# Mutations in an antibody Fv designed against the transport protein particle 20 kDa subunit

Target, the Schizosaccharomyces pombe transport protein particle 20 kDa subunit: MTAYAAIIGTKDNPVYELEMGPINEKLDRSLNSHLNQFIVHSSLDIVDQLQWTSNAFYMKTIDQFHEMYISAYVTPSNMRFMLLHQNQSADNIKLFFQELHELYIKTLMSPFYQPNQPIRSQAFDLKVRSIARRYL

Starting Fv: VH: QVQLVQSGAEVKKPGASVKVSCKGSGYTLTNVTIHWVRQAPGQRLEWIGEILLSNGDTRYNQKFKGRVTLTVDISASTAYMELSSLRSEDTAVYYCARSLHVGRYFDIWGQGTLVTVSS VL: DVVMTQSPLSLPVTPGEPASISCRSSQSLVYPYGFNFLNWYLQKPGQSPQLLIYGALIRASGVPDRFSGSGSGTDFTLKISRVEAEDVGVYYCMQSLQLPRTFGQGTKVEIK

Folding the sequences together gives this model.
Amino acid sequence: MTAYAAIIGTKDNPVYELEMGPINEKLDRSLNSHLNQFIVHSSLDIVDQLQWTSNAFYMKTIDQFHEMYISAYVTPSNMRFMLLHQNQSADNIKLFFQELHELYIKTLMSPFYQPNQPIRSQAFDLKVRSIARRYL
Amino acid sequence: QVQLVQSGAEVKKPGASVKVSCKGSGYTLTNVTIHWVRQAPGQRLEWIGEILLSNGDTRYNQKFKGRVTLTVDISASTAYMELSSLRSEDTAVYYCARSLHVGRYFDIWGQGTLVTVSS
Amino acid sequence: DVVMTQSPLSLPVTPGEPASISCRSSQSLVYPYGFNFLNWYLQKPGQSPQLLIYGALIRASGVPDRFSGSGSGTDFTLKISRVEAEDVGVYYCMQSLQLPRTFGQGTKVEIK
């Protein structure tokens, strides 16, 4: 299973990135090593446009690229959670985003973390990987 | 499954207007753009404009701005192109095509609508 | 407007032989992270255009692997490794980076 998750800060900066599972598609290698970043970066303007027409945090699947689907979740503070997936269940993706949001909130409560900075914690990374395996 | 079906051929006189419909089926994605492209006899494909189905936002080829209007009926999954002040040079097959945002490629095309402008 | 120039404009081919079509753009089509907004379409006689290649390199779903795309920036190539009778038609490149979206002149591929 292949999935890519990212937390994007309010300055369109990556705060956290995770690639799950083996690369099952030669597409990444044929273009370059930055295909996931291209997909996420080009999707941010869609997400920003859609949040002005919807009150929902979970934006569902907003686009498709090749055989991958792009889903988004926007927090009240305008952090954008992005997921590239192989058409996983919408209910499971929503649960994934909700648990990721809770984990992110706990990170914000740490006195050693400054908002909008990269999340370097191994504990955070292991927890996100656990959440991803459970739902994705 | 995803299909675009266009309205039938039209014959118009110079100065008239034409409205071509493009009805989509089988898609529920939130970020679908419908493009309009024409092909005069023996000529290359020419992009006219695009409309985002979710909110009706439009972008036009400046060559046609002032004469072309793109609209959507979201509940009917139908996009429309209206071209006014027709000239004989507007005789062409008019296509609608769908794109997704990230790759900006036209993966689904309508069957084309012949518009003939003659006096 | 970005000008798209194809070469050759007419390409008679023998079935089973390779074919190659060049497309040049008047401006770079590169997007951040290295993606090129260059697409290839085939218009078979009497039909609507159909997508062959996008992102300069990526075959669309259902397109045979005898079709391949290459290139970056301003110079792009479509190759057919072994031309078949069903491949006749007019091939168009298109850029989708800039507004207006623009097409090349077309390359007519026909069996000789």

Residues are numbered sequentially along each chain. Antibody residues are marked heavy or light, and all others belong to the target.

The site combined an exposed hydrophobic patch, around helical F38 and strand residue F65, with the polar groups of that strand. In the starting CDR-H3, heavy V102 lay against F38, I39 and F65, heavy H101 hydrogen-bonded to the S42 backbone, and both bonded to D63 through their own backbones. Light Y31, Y33, F35 and F37 surrounded target F38, while light Y54 and I58 met target F65.

All structures and outcomes described here were computed predictions for the interface, not measurements. Each round added mutations to the best design so far, called the reference, and was compared with it.

## Round 1: heavy D57S, light G34Q and F35Y

Against the target, this variant was predicted to be a probable regression from the reference. Light Q34 gained a hydrogen bond to N32, and light Y35 kept F38 and F65 while reaching L31. Heavy position 57 had no steady contact in either form. The added contacts did not explain the result.

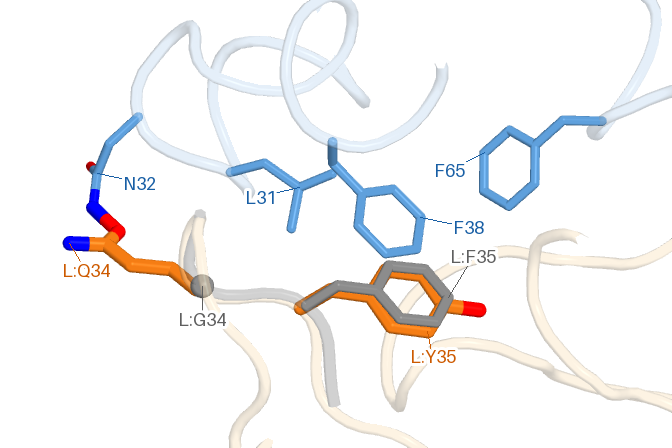
Light F35Y and G34Q with target L31, N32, F38 and F65, showing old side chains in gray, new ones in orange and target residues in blue. Dashes in these pictures mark polar contacts in a single prediction; the text counts only contacts that most of the models share.

## Round 2: heavy T30Y and G103W, light P32F

According to the prediction, this variant bound far worse than the reference. It could not be placed reliably, so its contacts were unknown. Heavy G103 had grazed F65, light P32 had grazed F38, and heavy T30 had lacked a steady partner. Large aromatic rings may not have fitted where these small residues sat.

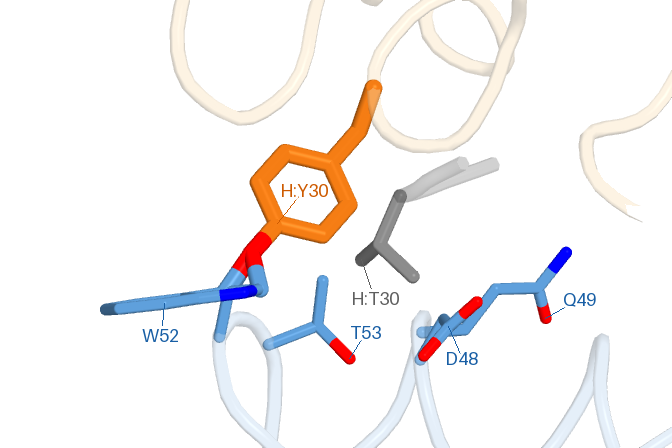
Heavy T30Y with target D48, Q49, W52 and T53, the old binder overlaid on the new pose.

## Round 3: heavy N55L and H101L, light P32I and F35R

The bottom line was far poorer predicted binding, with no dependable pose. Heavy N55 and light P32 had only brushed Q49 and F38, respectively, so the other mutations were likelier causes. Leucine could not reproduce the side-chain hydrogen bond from heavy H101 to S42, and light R35 put a charge where a ring had covered F38 and F65.

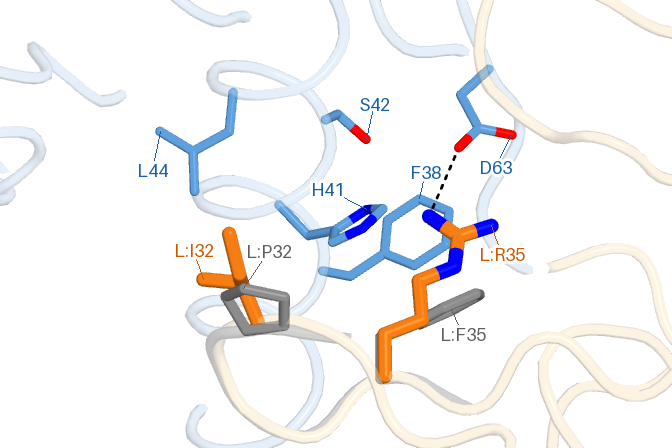
Light F35R and P32I with target F38, H41, S42, L44 and D63, the old binder overlaid on the new pose.

## Round 4: heavy T30E, D57E and Y105F, light I58F

These mutations produced a large computed regression and left the binding geometry uncertain. Light I58 had rested against L27 and F65, heavy Y105 had skimmed F65 and H66, and the other two positions had made no steady contact. A rigid ring at light 58 or a new charge at heavy 30 may have disturbed the fit.

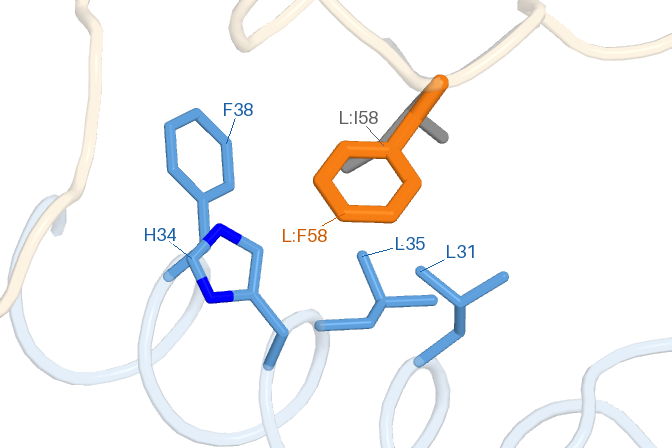
Light I58F with target L31, H34, L35 and F38, the old binder overlaid on the new pose.

## Round 5: heavy N31G, L52S and D107N, light I58L

As modelled, this variant bound about as well as the reference, which was retained. Light L58 kept F65 and exchanged L27 for L35. The smaller heavy G31 and S52 gave up marginal contacts with target I46 and Q49, and heavy 107 still had no steady partner. Heavy T30 gained a hydrogen bond to the T61 backbone while heavy H101 lost its bond to S42, so gains and losses may have cancelled.

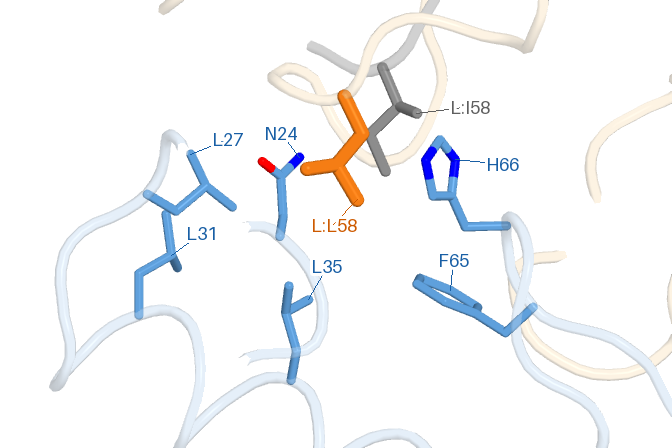
Light I58L with target N24, L27, L31, L35, F65 and H66.

## Round 6: heavy L100G and H101L, light I58F

The net result was far poorer predicted binding, and no reliable complex emerged. Glycine removed the heavy L100 side chain that had leaned on Q64, and heavy H101L again removed the ring that bonded to S42. Light I58F, beside L27 and F65, had also appeared in an earlier large loss, so no single cause could be assigned.

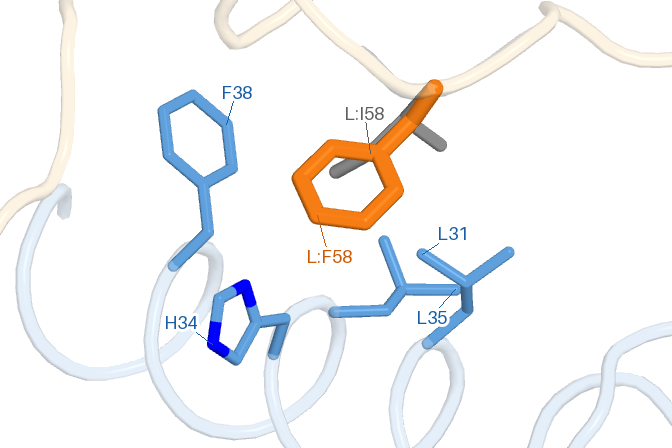
Light I58F with target L31, H34, L35 and F38, the old binder overlaid on the new pose.

## Round 7: heavy T30I and S54Q, light P32S and I58L

This set was predicted to be a large regression, with its placement unresolved. Neither heavy residue had held a steady contact, light P32 had only grazed F38, and light I58L had been tolerated beside F65 in round 5. The old contacts offered no clear explanation.

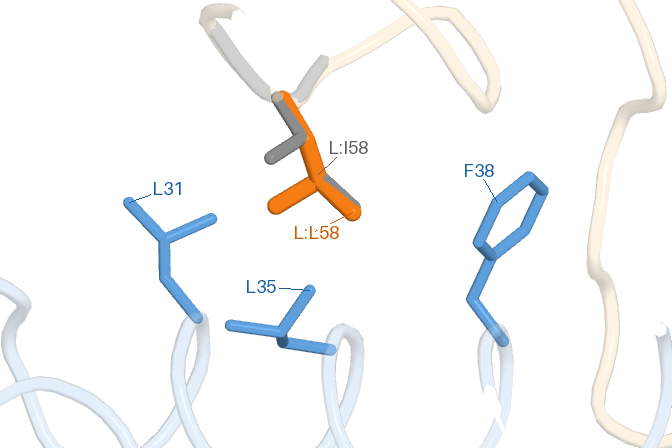
Light I58L with target L31, L35 and F38, the old binder overlaid on the new pose.

## Round 8: heavy L52N and L100N, light F35Y and I58L

According to the prediction, this variant bound far better than the reference. Where heavy L100 had simply rested on Q64, asparagine hydrogen-bonded to the Q64 backbone, suggesting that a small amide suited this strand better than a hydrocarbon. Light Y35 and L58 kept their old partners and both added target L35, extending the hydrophobic interface. Heavy N52 lost a faint contact with Q49.

Both light mutations had appeared before without a gain, which pointed to heavy N100 or to the combination, although neither was isolated. All four mutations were carried forward.

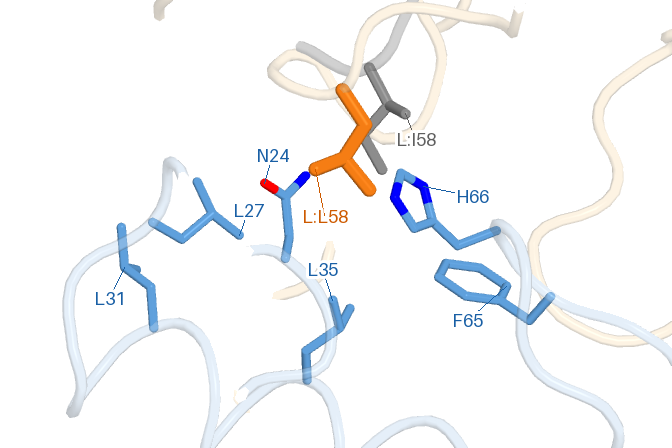
Light I58L with target N24, L27, L31, L35, F65 and H66.

## Round 9: heavy N31G and T58A, light P32K

On balance, predicted binding was unaffected, and the reference stood. Heavy N31 had hydrogen-bonded to the T61 backbone, whereas glycine only brushed I62 and D63. Heavy 58 still lacked a steady contact, and light 32 stayed at the fringe of F38. New contacts elsewhere, including a hydrogen bond from light S61 to E67, may have offset the lost bond.

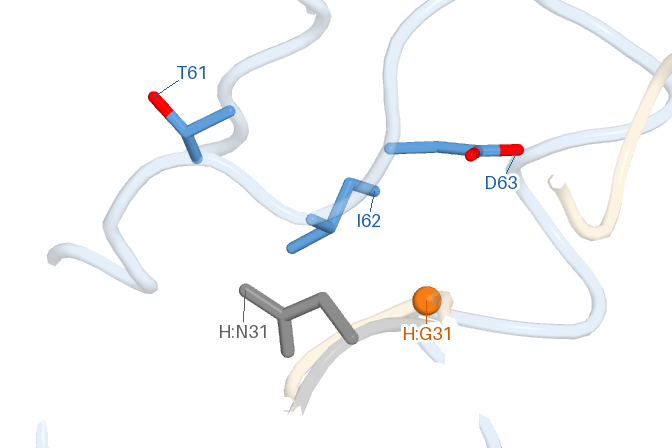
Heavy N31G with target T61, I62 and D63.

## Round 10: heavy N31G and S54H, light P32K

Against the target, this variant was a predicted improvement on the reference. Heavy G31 replaced the asparagine's bond to T61 with a backbone-to-backbone hydrogen bond to I62, perhaps because flexible glycine let CDR-H1 settle against the strand. Heavy H54 reached L50, where serine had made no steady contact, and light K32 remained marginal to F38. Heavy T30 also met I62, and heavy H101 bonded to D45.

This set differed from round 9 only in having heavy S54H instead of heavy T58A, so the histidine may have helped position the loops. All three mutations were kept.

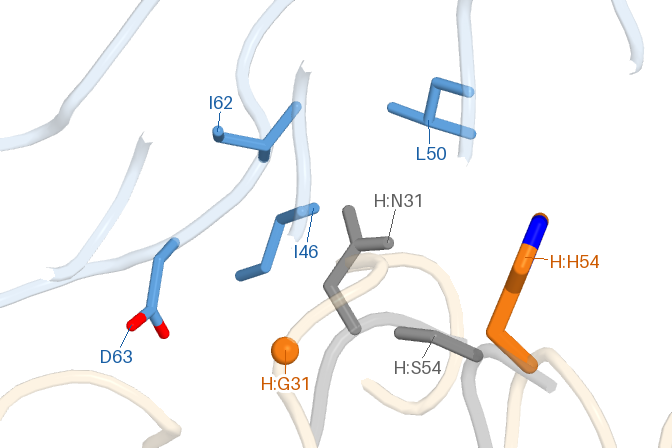
Heavy N31G and S54H with target I46, L50, I62 and D63, the old binder overlaid on the new pose.

## Round 11: heavy D57N, T58A and D107N

As computed, this variant bound slightly better, and it became the reference. None of these positions contacted the target steadily before or after, so direct contacts did not explain the gain. Removing two negative charges may have suited a site containing D45, D63 and E67, although earlier sets that removed either charge had brought no improvement.

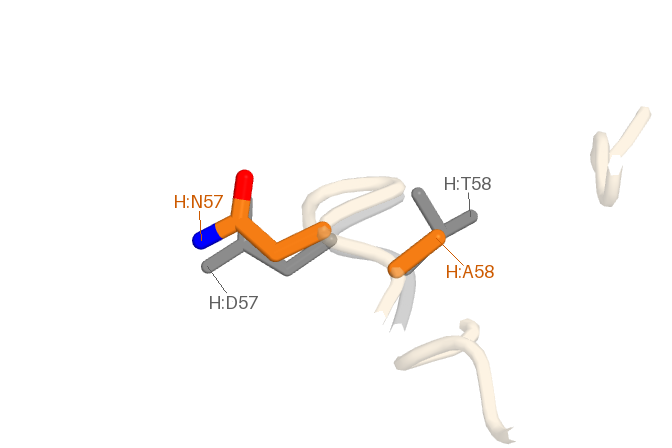
Heavy D57N and T58A, with no target residue close enough to be drawn.

## Round 12: heavy N52S and N100L, light K32S and Q98E

The bottom line was far poorer modelled binding. Restoring leucine at heavy 100 traded the hydrogen bond to the Q64 backbone for simple packing. CDR-H1 also loosened: heavy L29 left T61, heavy T30 left L50, and heavy G31 lost its bond to I62. The other mutated positions had little or no contact in either form, making the lost strand bonds a plausible cause.

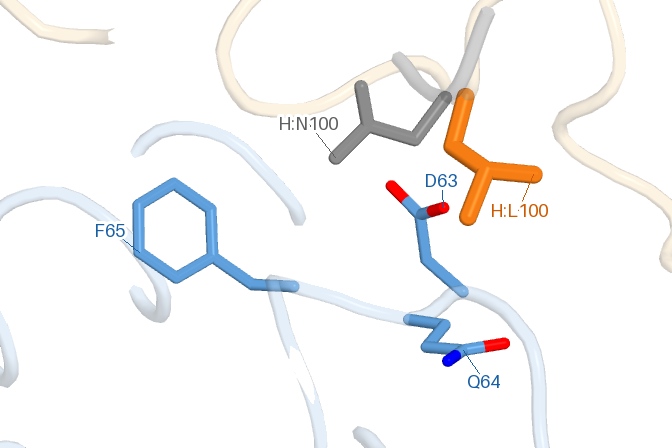
Heavy N100L with target D63, Q64 and F65.

## Round 13: heavy V32A and N52S, light Q98E

These mutations gave essentially no predicted change and were not adopted. None of the positions held a steady contact in either design, although heavy H101 lost its bond to S42. The tolerance of heavy N52S and light Q98E here suggested that the loss in round 12 came from heavy N100L, light K32S or both.

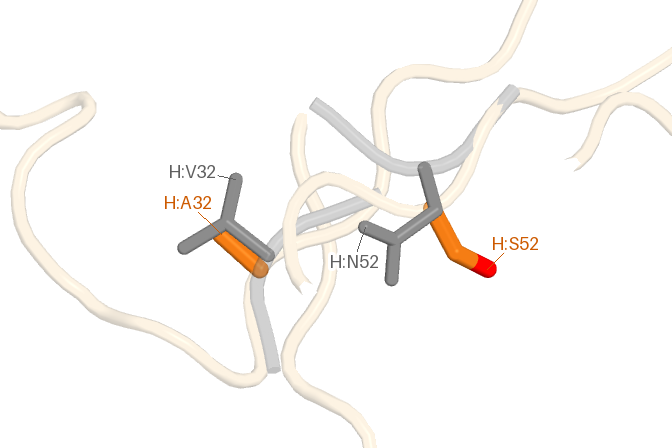
Heavy V32A and N52S, with no target residue close enough to be drawn.

## Round 14: heavy T30D, light Y35F and L58F

According to the prediction, this variant bound far worse than the reference. Heavy T30 had lain against I46 and L50, and aspartate lost both, consistent with the cost of placing a charge on a hydrophobic surface. Light F35 lost L35, while light F58 gave up N24 and F65 and met H66. The hydrogen bonds to I62 and S42 also disappeared, and new ones from CDR-H2 to Q49 and T53 apparently did not compensate.

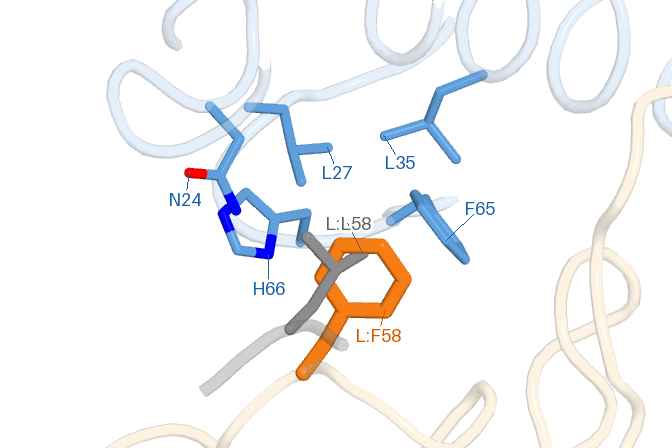
Light L58F with target N24, L27, L35, F65 and H66.

## Round 15: heavy H54K, light K32P and Y35F

The overall result was far poorer predicted binding. Contacts at the mutated positions did not account for it: heavy 54 still brushed L50, light 32 still brushed F38, and light 35 retained L35, F38 and F65. The effect may have been indirect, since CDR-H1 again lost its packing against T61 and L50 and its backbone bond to I62.

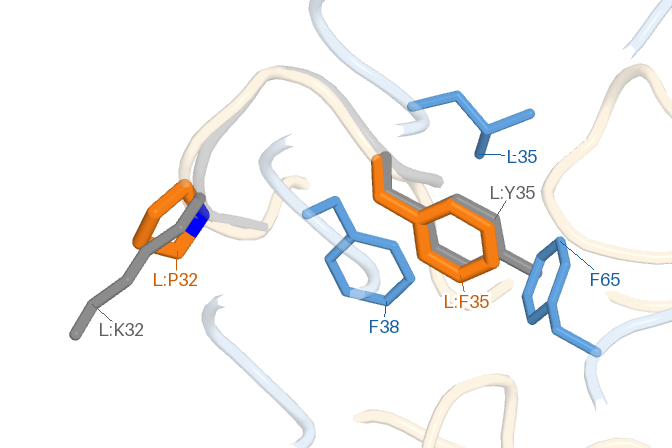
Light Y35F and K32P with target L35, F38 and F65.

## Round 16: heavy G31F and N100G, light Y35F

This combination was a computed regression from the reference. Heavy F31 kept the backbone bond to I62 and added packing against I46 and L50, so that bond did not require glycine. Light F35 kept the tyrosine's partners. Heavy G100, however, lost the bond to Q64 and only skimmed D63, which made the missing amide the most apparent liability.

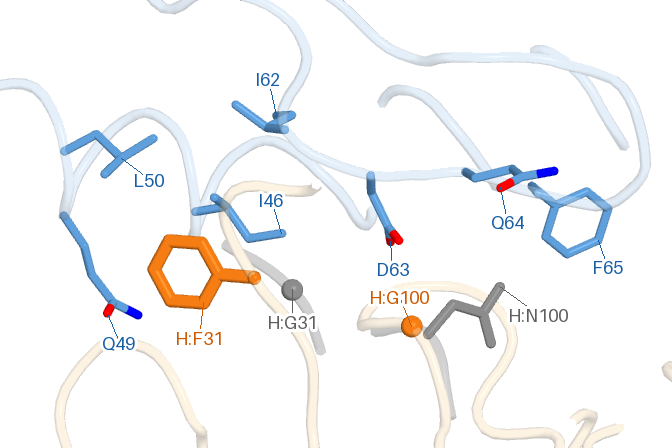
Heavy G31F and N100G with target I46, Q49, L50, I62, D63, Q64 and F65.

## Round 17: heavy L29M, light Y35W and Y54L

As modelled, this variant bound worse than the reference. Heavy M29 added Q64 to its contacts with T61 and D63. At framework position light 54, leucine still met F65 and H66 but lost the tyrosine's hydrogen bond to H66. Light W35 retained L35, F38 and F65, while light L58 lost L35, possibly crowded by the larger ring. Either loss could have outweighed the gains, which included a bond from light K32 to H41.

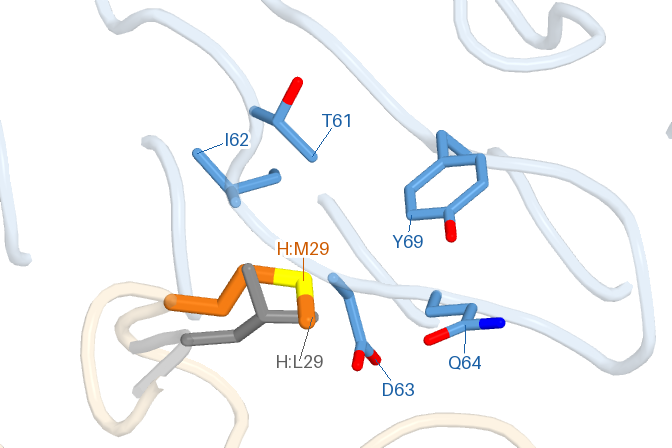
Heavy L29M with target T61, I62, D63, Q64 and Y69.

## Round 18: heavy G31N and N107D, light L58I

On balance, predicted binding was probably poorer with these reversions. Heavy N31 touched I46 but lost the backbone bond to I62. Light I58 kept L35 and F65 but no longer reached N24 or L27, suggesting that leucine's branching fitted better in this setting. Heavy D107 restored a charge without making a steady contact. New hydrogen bonds to T61 and H41 did not appear to make up the difference.

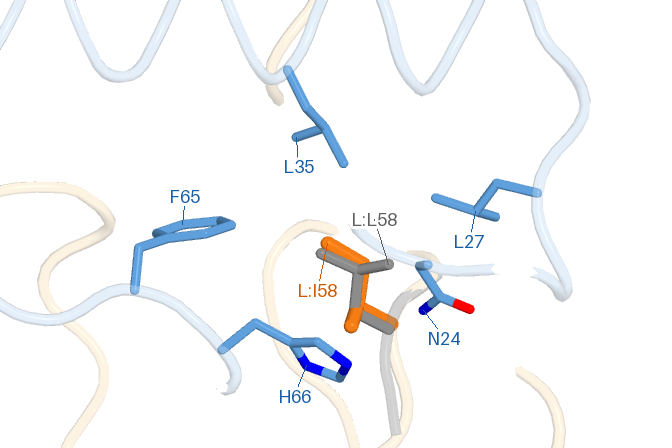
Light L58I with target N24, L27, L35, F65 and H66.

## The final design

The best design was the round 11 variant, predicted to bind far better than the starting Fv. It carried heavy N31G, L52N, S54H, D57N, T58A, L100N and D107N, together with light P32K, F35Y and I58L.

Final Fv: VH: QVQLVQSGAEVKKPGASVKVSCKGSGYTLTGVTIHWVRQAPGQRLEWIGEINLHNGNARYNQKFKGRVTLTVDISASTAYMELSSLRSEDTAVYYCARSNHVGRYFNIWGQGTLVTVSS VL: DVVMTQSPLSLPVTPGEPASISCRSSQSLVYKYGYNFLNWYLQKPGQSPQLLIYGALLRASGVPDRFSGSGSGTDFTLKISRVEAEDVGVYYCMQSLQLPRTFGQGTKVEIK

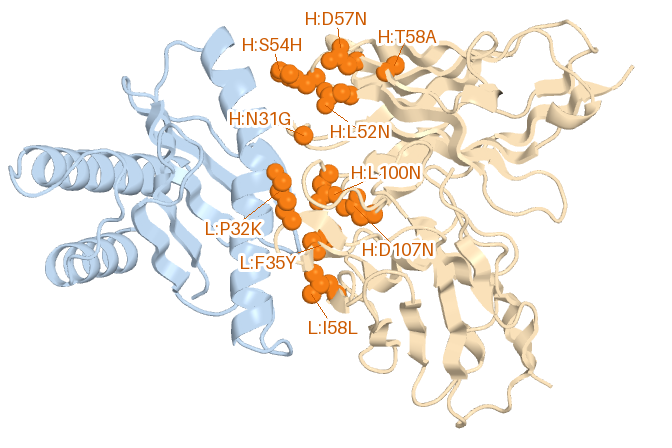
The final complex, with the target in pale blue, the binder in pale orange and side chains that differ from the start as orange spheres.

## What this target wants from a binder

The predictions favored hydrogen bonds along the target strand: the heavy G31 backbone to I62, the heavy H101 and V102 backbones to target D63, and a small amide at heavy 100 to the Q64 backbone. Histidine at heavy 101 also bonded to S42 and D45. Uncharged neighbours supported this arrangement, with heavy L29 against T61 and D63, and heavy T30 against I46 and L50.

They also favored close hydrophobic cover of L35, F38 and F65. This came from compact heavy V102, aromatic rings at light 31, 33 and 37, tyrosine at light 35 and leucine at light 58. At the rim, light Y54 and heavy Y105 hydrogen-bonded to H66, and light D65 formed a salt bridge with K26, although the like charge of light R59 lay nearby.

The predictions disfavored sets that replaced heavy T30, H101 or N100, placed phenylalanine at light 58, or removed the tyrosines at light 35 or 54. Because mutations always came in groups, these preferences remained inferences. Extra peripheral contacts did not improve predicted binding in any variant that gave up the strand bond to I62 or Q64.